Designing a minibinder for a Brevundimonas PAS domain

A histidine sits on a strand of the target, a PAS domain-containing protein from Brevundimonas, where a 73-residue minibinder meets it with both backbone and side chains. Nothing here is measured: the structures are computed, and each mutation's effect is inferred from the predicted interface.

Target: MFHTETTRLIETWSALPGASRIPDRRDLDALSLGPLVTRLFLLDYRPQASRIRLAGDWIEALHGRPLSGHAWRDLWDHASLPLVESALAQCLQEIRPVILTGDCPRLPGGIEMPLVPLRGPSSRADRIVGLYRPRGFGQPVSRPPTRLSAHASLAVGEPPRARPQLIALQGRRVA

Starting binder: MKTLYVNKNPKFKIELTEDEDGRVQVTIRIGGMVARATRKEDALRQLELAKSFGYDVPEEAVEAVKEAIKKLD

Folding the sequences together gives this model.
Amino acid sequence: MFHTETTRLIETWSALPGASRIPDRRDLDALSLGPLVTRLFLLDYRPQASRIRLAGDWIEALHGRPLSGHAWRDLWDHASLPLVESALAQCLQEIRPVILTGDCPRLPGGIEMPLVPLRGPSSRADRIVGLYRPRGFGQPVSRPPTRLSAHASLAVGEPPRARPQLIALQGRRVA
Amino acid sequence: MKTLYVNKNPKFKIELTEDEDGRVQVTIRIGGMVARATRKEDALRQLELAKSFGYDVPEEAVEAVKEAIKKLD
Repeated sequence: MFHTETTRLIETWSALPGASRIPDRRDLDALSLGPLVTRLFLLDYRPQASRIRLAGDWIEALHGRPLSGHAWRDLWDHASLPLVESALAQCLQEIRPVILTGDCPRLPGGIEMPLVPLRGPSSRADRIVGLYRPRGFGQPVSRPPTRLSAHASLAVGEPPRARPQLIALQGRRVA
Repeated sequence: MKTLYVNKNPKFKIELTEDEDGRVQVTIRIGGMVARATRKEDALRQLELAKSFGYDVPEEAVEAVKEAIKKLD
């Protein structure tokens, strides 16, 4: 069972205008997520080269440094990068939430990380909002900041169908 | 990526792949659900999590995943 905060981010995203198409980043009101804000981050997506645009204070404290403008890949151990990059790509290409599951030495019990896709200012699918949701209770343990590791992902919902008008007339499903 | 194992039928597809460093990943597709895992316990846990999102996970798919992850041993 995923944590209710994980499902809350996904439900908030699903309720945005145009969820069957990619919602606009500006329509996601972070204040409506209340206390989650300190554990949210925003990525500028580029294949293999995503950058952290914003990260909440809790996340920066977890990693022991400011994160704005830094490379997303630097947060992860090297072995996790293929899985993590696949999750970002799937999230944007299929326009659907993806939940990463992983570990952090400072977070006994591991971490859930729901990711939701958004349209940036250029109207391209090039933004991702994510949440750090620790699976355990309590404060992070006192030890030096270390990289995250990822060991699973789950894409939820149905990918939107391609919608050029001619394709929509076909009504085809892939099984 | 090197494909180590494929079990595909109309109800599901299970694929094991190995990267250049020898690390193995399973990819499980059941209808619209897609799960990936790099550890045996996580592969099975993803199926349980998918059920909690309302996906129909056939018992046949669970057994196929168990068989697929054995073949690396």

That histidine is the target's H151. The binder's fourth strand pairs with the target backbone from H151 to A155, and its first helix lies alongside. Below, residues numbered 19 to 55 are the binder's, and all others are the target's. Each trial starts from the best design so far, the parent.

1. R23T+R39K+R45Y. R23 rests on A79, R39 forms a salt bridge to D103 and a hydrogen bond to H151, and helical R45 sits near the like-charged R135. The predicted verdict is essentially unchanged binding, so the parent stays. Y45 lies against T101 and R135 and hydrogen-bonds to E112, but T23 loses A79, and K39 keeps the salt bridge without the H151 bond. Gains and losses may cancel.

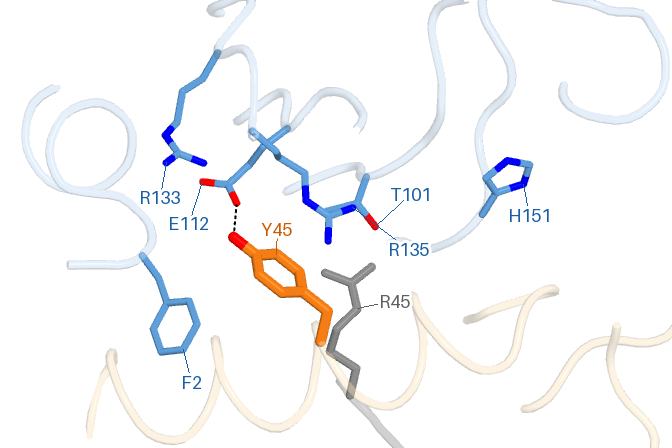
R45Y near T101, E112 and R135, with the old side chain gray, the new one orange and target residues blue. Each close-up shows one of several predicted models, with close polar atoms joined by dashes; the description keeps to bonds found in a majority of the models.

2. M33F+R45K+L49A. M33, on the pairing strand, covers L154, R45 faces R135, and helical L49 touches M1 and F2. The set is about neutral for predicted binding and is not kept. F33 still covers L154, A49 retains F2, and K45 makes no lasting contact. Another hydrophobic side chain apparently serves at 33.

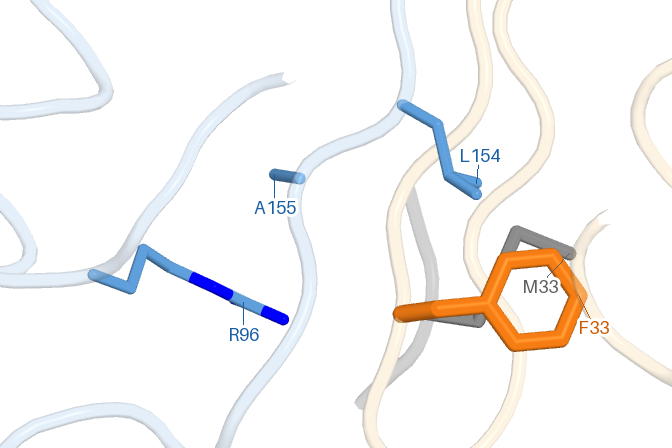
M33F beside R96, L154 and A155.

3. D21N+G32T+V34I+D42E. In loops, D21 grazes H78 and G32 bonds through its backbone to R96. V34 pairs with A155, and helical D42 hydrogen-bonds to H151. In silico, affinity improves, and this variant becomes the parent. N21 bonds to H78, T32 adds packing on E158, and R23 picks up the backbones of A79 and A150. I34 keeps the pairing, while E42 touches H151 without the bond. The added contacts plausibly help, though no mutation is isolated.

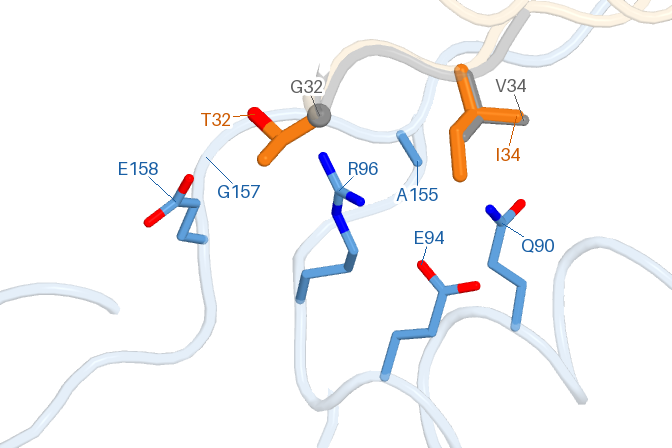
V34I and G32T near R96, A155 and E158.

4. R36V+R39L+E42Y+L49W. R36, mid-strand, lies on L83 and hydrogen-bonds to Q90. R39 holds D103 and H151, E42 touches H151, and L49 meets M1 and F2. With these mutations, recognition is predicted to deteriorate sharply, and the parent stands. Y42 and W49 both reach T101, but V36 loses Q90 and L39 loses the salt bridge and H151 bond. Extra aromatic packing seems a poor exchange for these polar links.

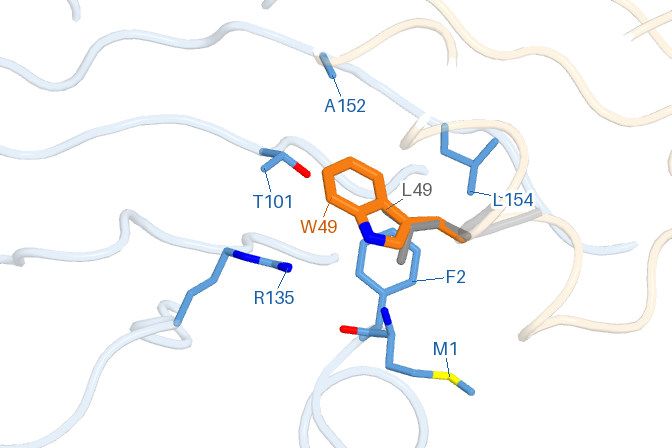
L49W among M1, F2, T101 and R135.

5. D19W+A37N+E42N+F53I. D19, on the second strand, touches P82, A37 brushes H151 and A152, and E42 rests on H151. Helical F53 nestles among F2, T7, I10, I99 and V156. The computed verdict is greatly reduced binding, so nothing carries forward. W19 adds L83 and N37 settles on A152, but N42 nearly leaves H151 and I53 retains only F2 and V156. Isoleucine probably underfills this hydrophobic patch.

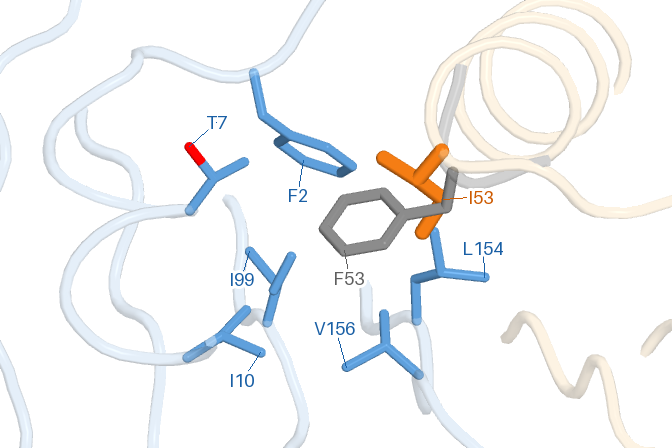
F53I beside F2, T7, I10, I99 and V156.

6. R36H+R39N+F53A. The arginines engage L83, Q90, D103 and H151, and F53 fills the hydrophobic patch. The combination is unfavorable for predicted binding and is dropped. H36 keeps only its backbone bond to S153, N39 hardly reaches H151, and A53 loses the patch. Shortening is a likely cause, yet the contacts do not explain why this costs less than trial 5.

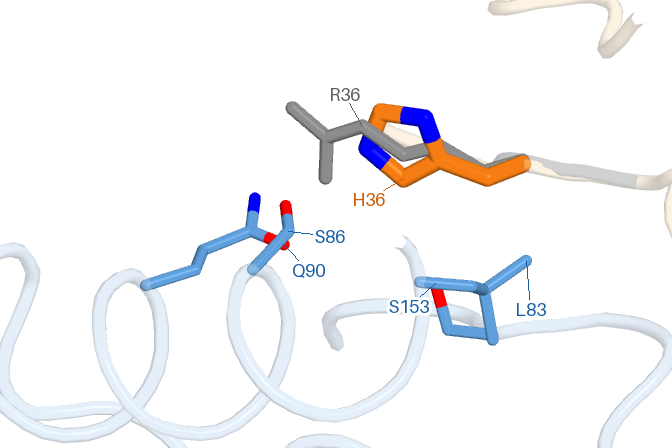
R36H near L83, Q90 and S153.

7. T32V+A35P+Y55L. T32 contacts R96 and E158, A35 skims S153 and L154, and loop residue Y55 lies on V156 and bonds to the G157 backbone. Modelled affinity falls far below that of the parent, which remains. No reliable binding arrangement emerges, so any reason is conjecture. Proline lacks an amide hydrogen and could distort the pairing strand, while leucine lacks tyrosine's hydroxyl.

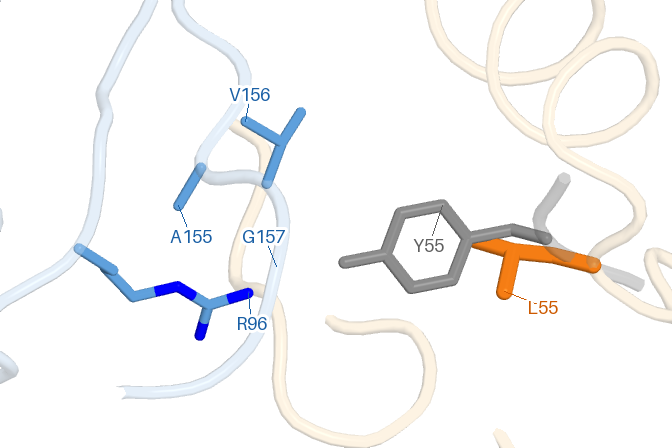
Y55L near V156 and G157, with the variant overlaid on the parent's pose.

8. T32D+R45S+A50H. T32 sits against E158, R45 is near R135, and helical A50 touches L154. Should these mutations be made, recognition is expected to worsen greatly, so they are discarded. The model cannot place this variant with confidence. Aspartate might repel E158, and histidine might crowd L154.

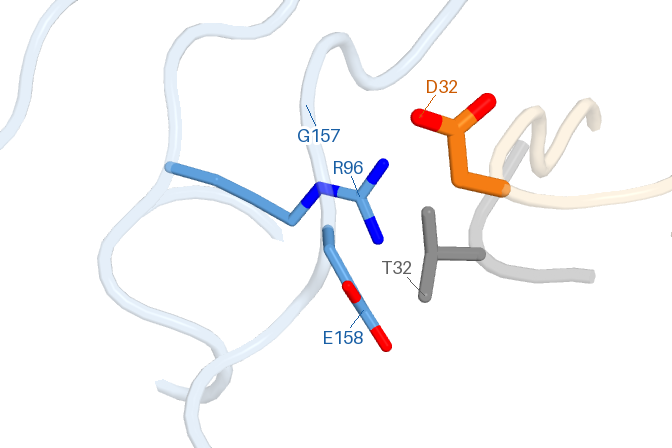
T32D near R96, G157 and E158.

9. T32S+R36H+Q46M+S52A. T32 touches E158 and R36 bonds to Q90, while on the helix Q46 rests on A152 and S52 grazes M1. The predicted verdict is much weaker binding, leaving the parent in place. S32 bonds to E158, M46 spreads over T101 and A152 through L154, and A52 meets F2. However, H36 again misses Q90, and N21 lets go of H78. The recurring Q90 loss makes R36H a suspect.

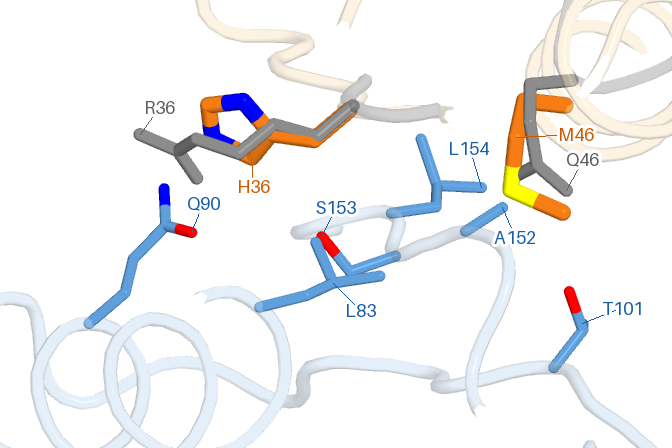
R36H and Q46M with L83, Q90, T101, A152 and L154.

10. A37V+R45Y+Q46M. A37 brushes H151 and A152, R45 faces R135, and Q46 touches A152. The set is favorable for predicted binding and becomes the parent. V37 remains peripheral, but Y45 packs against T101, E112 and R135 and bonds to E112, while M46 covers T101, A152 and L154. E42 gains a bond to T101, T32 bonds to the G157 backbone and L49 reaches I99, although the N21 bond to H78 goes. Relieved repulsion and fuller packing probably help together, since Y45 and M46 each appeared earlier, in other company, without a net gain.

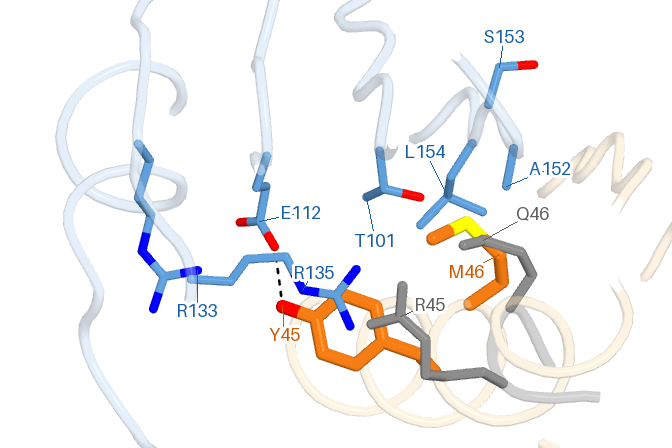
Q46M and R45Y against T101, E112, R135, A152 and L154.

11. T32S+A35Q+V37H+L49Y. T32 now contacts R96 and G157 through P159, A35 and V37 skim the target strand, and L49 lies on I99 and L154. Computed affinity drops steeply, and the parent is retained. With no trustworthy complex to inspect, I can only suggest that larger side chains at 35, 37 or 49 crowd the strand and helix.

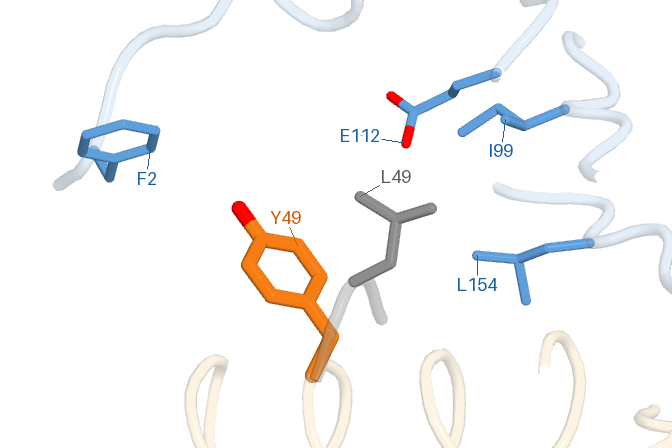
L49Y near I99 and L154, with the variant overlaid on the parent's pose.

12. R23M+R36H+Y45F. R23 bonds to the A79 backbone, R36 to Q90 and Y45 to E112. Recognition is predicted to deteriorate markedly, so the parent holds. All these hydrogen bonds disappear: M23 moves to P82, H36 keeps only backbone pairing, and F45 turns up against M1 and F2. The tyrosine hydroxyl may hold the ring in place, although R36H confounds the comparison.

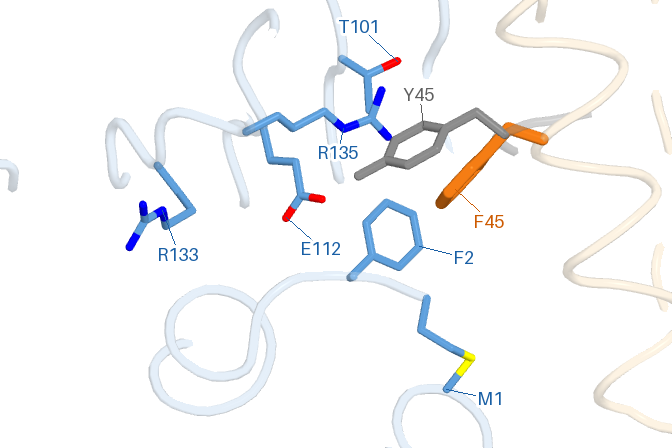
Y45F with M1, F2, T101, E112 and R135.

13. T32Q+M33W+Y45R+Y55A. T32 lies along the G157 to P159 loop, M33 covers L154, Y45 bonds to E112, and Y55 holds V156 and G157. The modelled verdict is reduced binding, and the set is dropped. W33 extends to V156 and G157, but Q32 gives up E158 and P159, R45 again confronts R135, and A55 loses contact. The larger ring apparently cannot offset those losses.

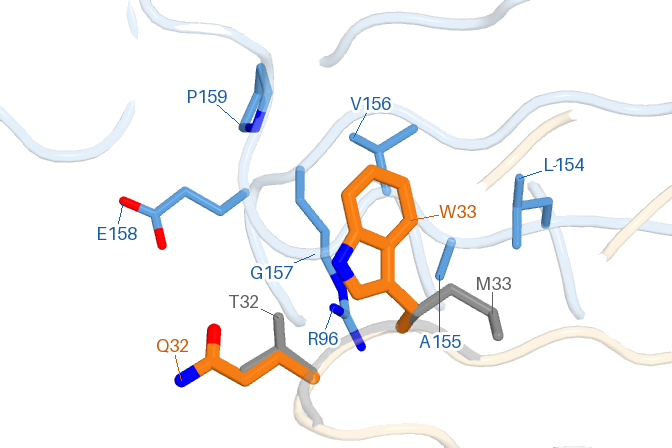
T32Q and M33W near R96, L154, V156 and G157.

14. Q25N+I34L+V37Y+T38S. Q25, on the third strand, grazes L83, I34 pairs with A155, V37 brushes H151 and A152, and T38 bonds to the H151 backbone through both main chain and side chain. The set is strongly unfavorable for predicted binding and is not adopted. N25 loses contact, Y37 touches A152, and backbone pairing survives, but S38 lacks the side-chain bond. These modest changes hardly explain the drop, though removing β-branched residues, which favor extended backbone, may loosen the strand.

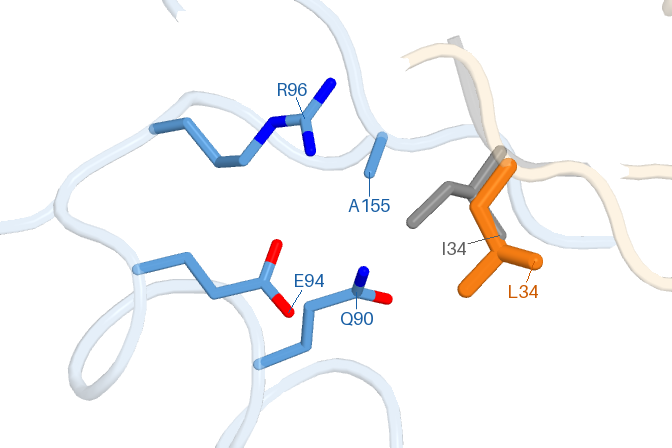
I34L near Q90, R96 and A155.

15. R23N+T32S+M33A+V37I. R23 holds A79, T32 lies along the target loop, M33 covers L154, and V37 is peripheral. In silico, affinity is about on par with the parent, which stays. N23 loses A79, A33 scarcely touches L154, and R39 loses its salt bridge, while S32 adds a bond to E158 and I37 stays peripheral. The lost contacts appear dispensable here, or else compensated.

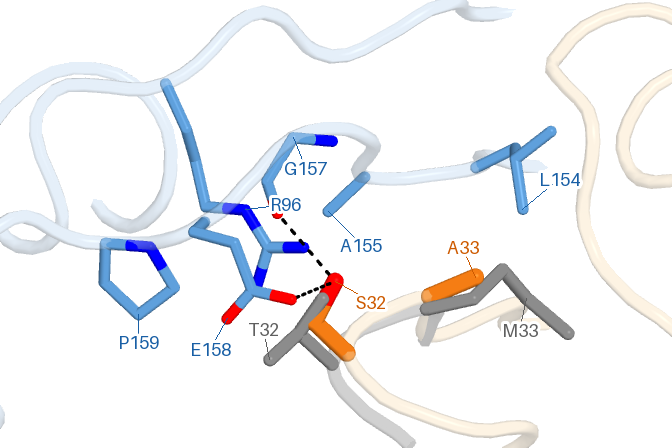
T32S and M33A near R96, L154 and E158.

The best design is that of trial 10, carrying D21N+G32T+V34I+A37V+D42E+R45Y+Q46M. Its interface is confidently modelled, and its predicted binding is far better than at the start.

Final binder: MKTLYVNKNPKFKIELTEDENGRVQVTIRIGTMIARVTRKEEALYMLELAKSFGYDVPEEAVEAVKEAIKKLD

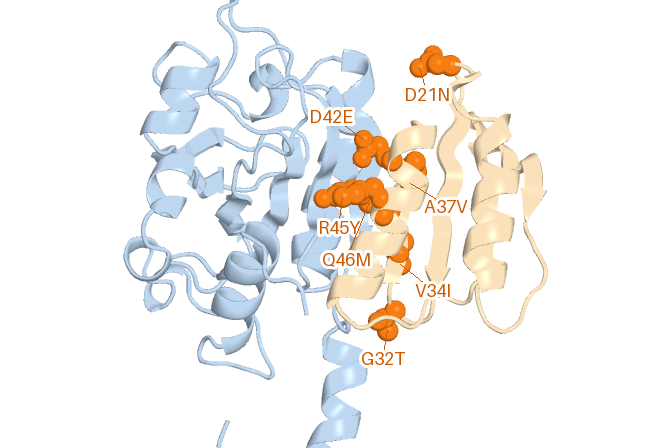
The final complex, with the target pale blue, the binder pale orange and the mutated side chains as orange spheres.

The predictions favor a binder that pairs with the target's H151, S153 and A155 through positions 38, 36 and 34, with β-branched residues at 34, 37 and 38. They favor arginine at 36, long enough to cross L83 and reach Q90, as every variant replacing it fares worse. At 32, a small hydroxyl-bearing residue suits the loop around E158. Positions 23 and 33 look more forgiving, and 39 accommodates arginine or lysine near D103.

On the helix, the favored combination is glutamate at 42 for T101 and R135, tyrosine at 45 for E112, and methionine at 46 with leucine at 49 over L154. Phenylalanine at 53 fills the patch around I10 and I99, and tyrosine at 55 holds V156 and G157. The predictions argue against proline in the pairing strand, bulk at 35, 49 or 50, shrinking 53 or 55, and placing like charges beside R135 or E158. Because mutations always come in groups, these preferences remain inferences.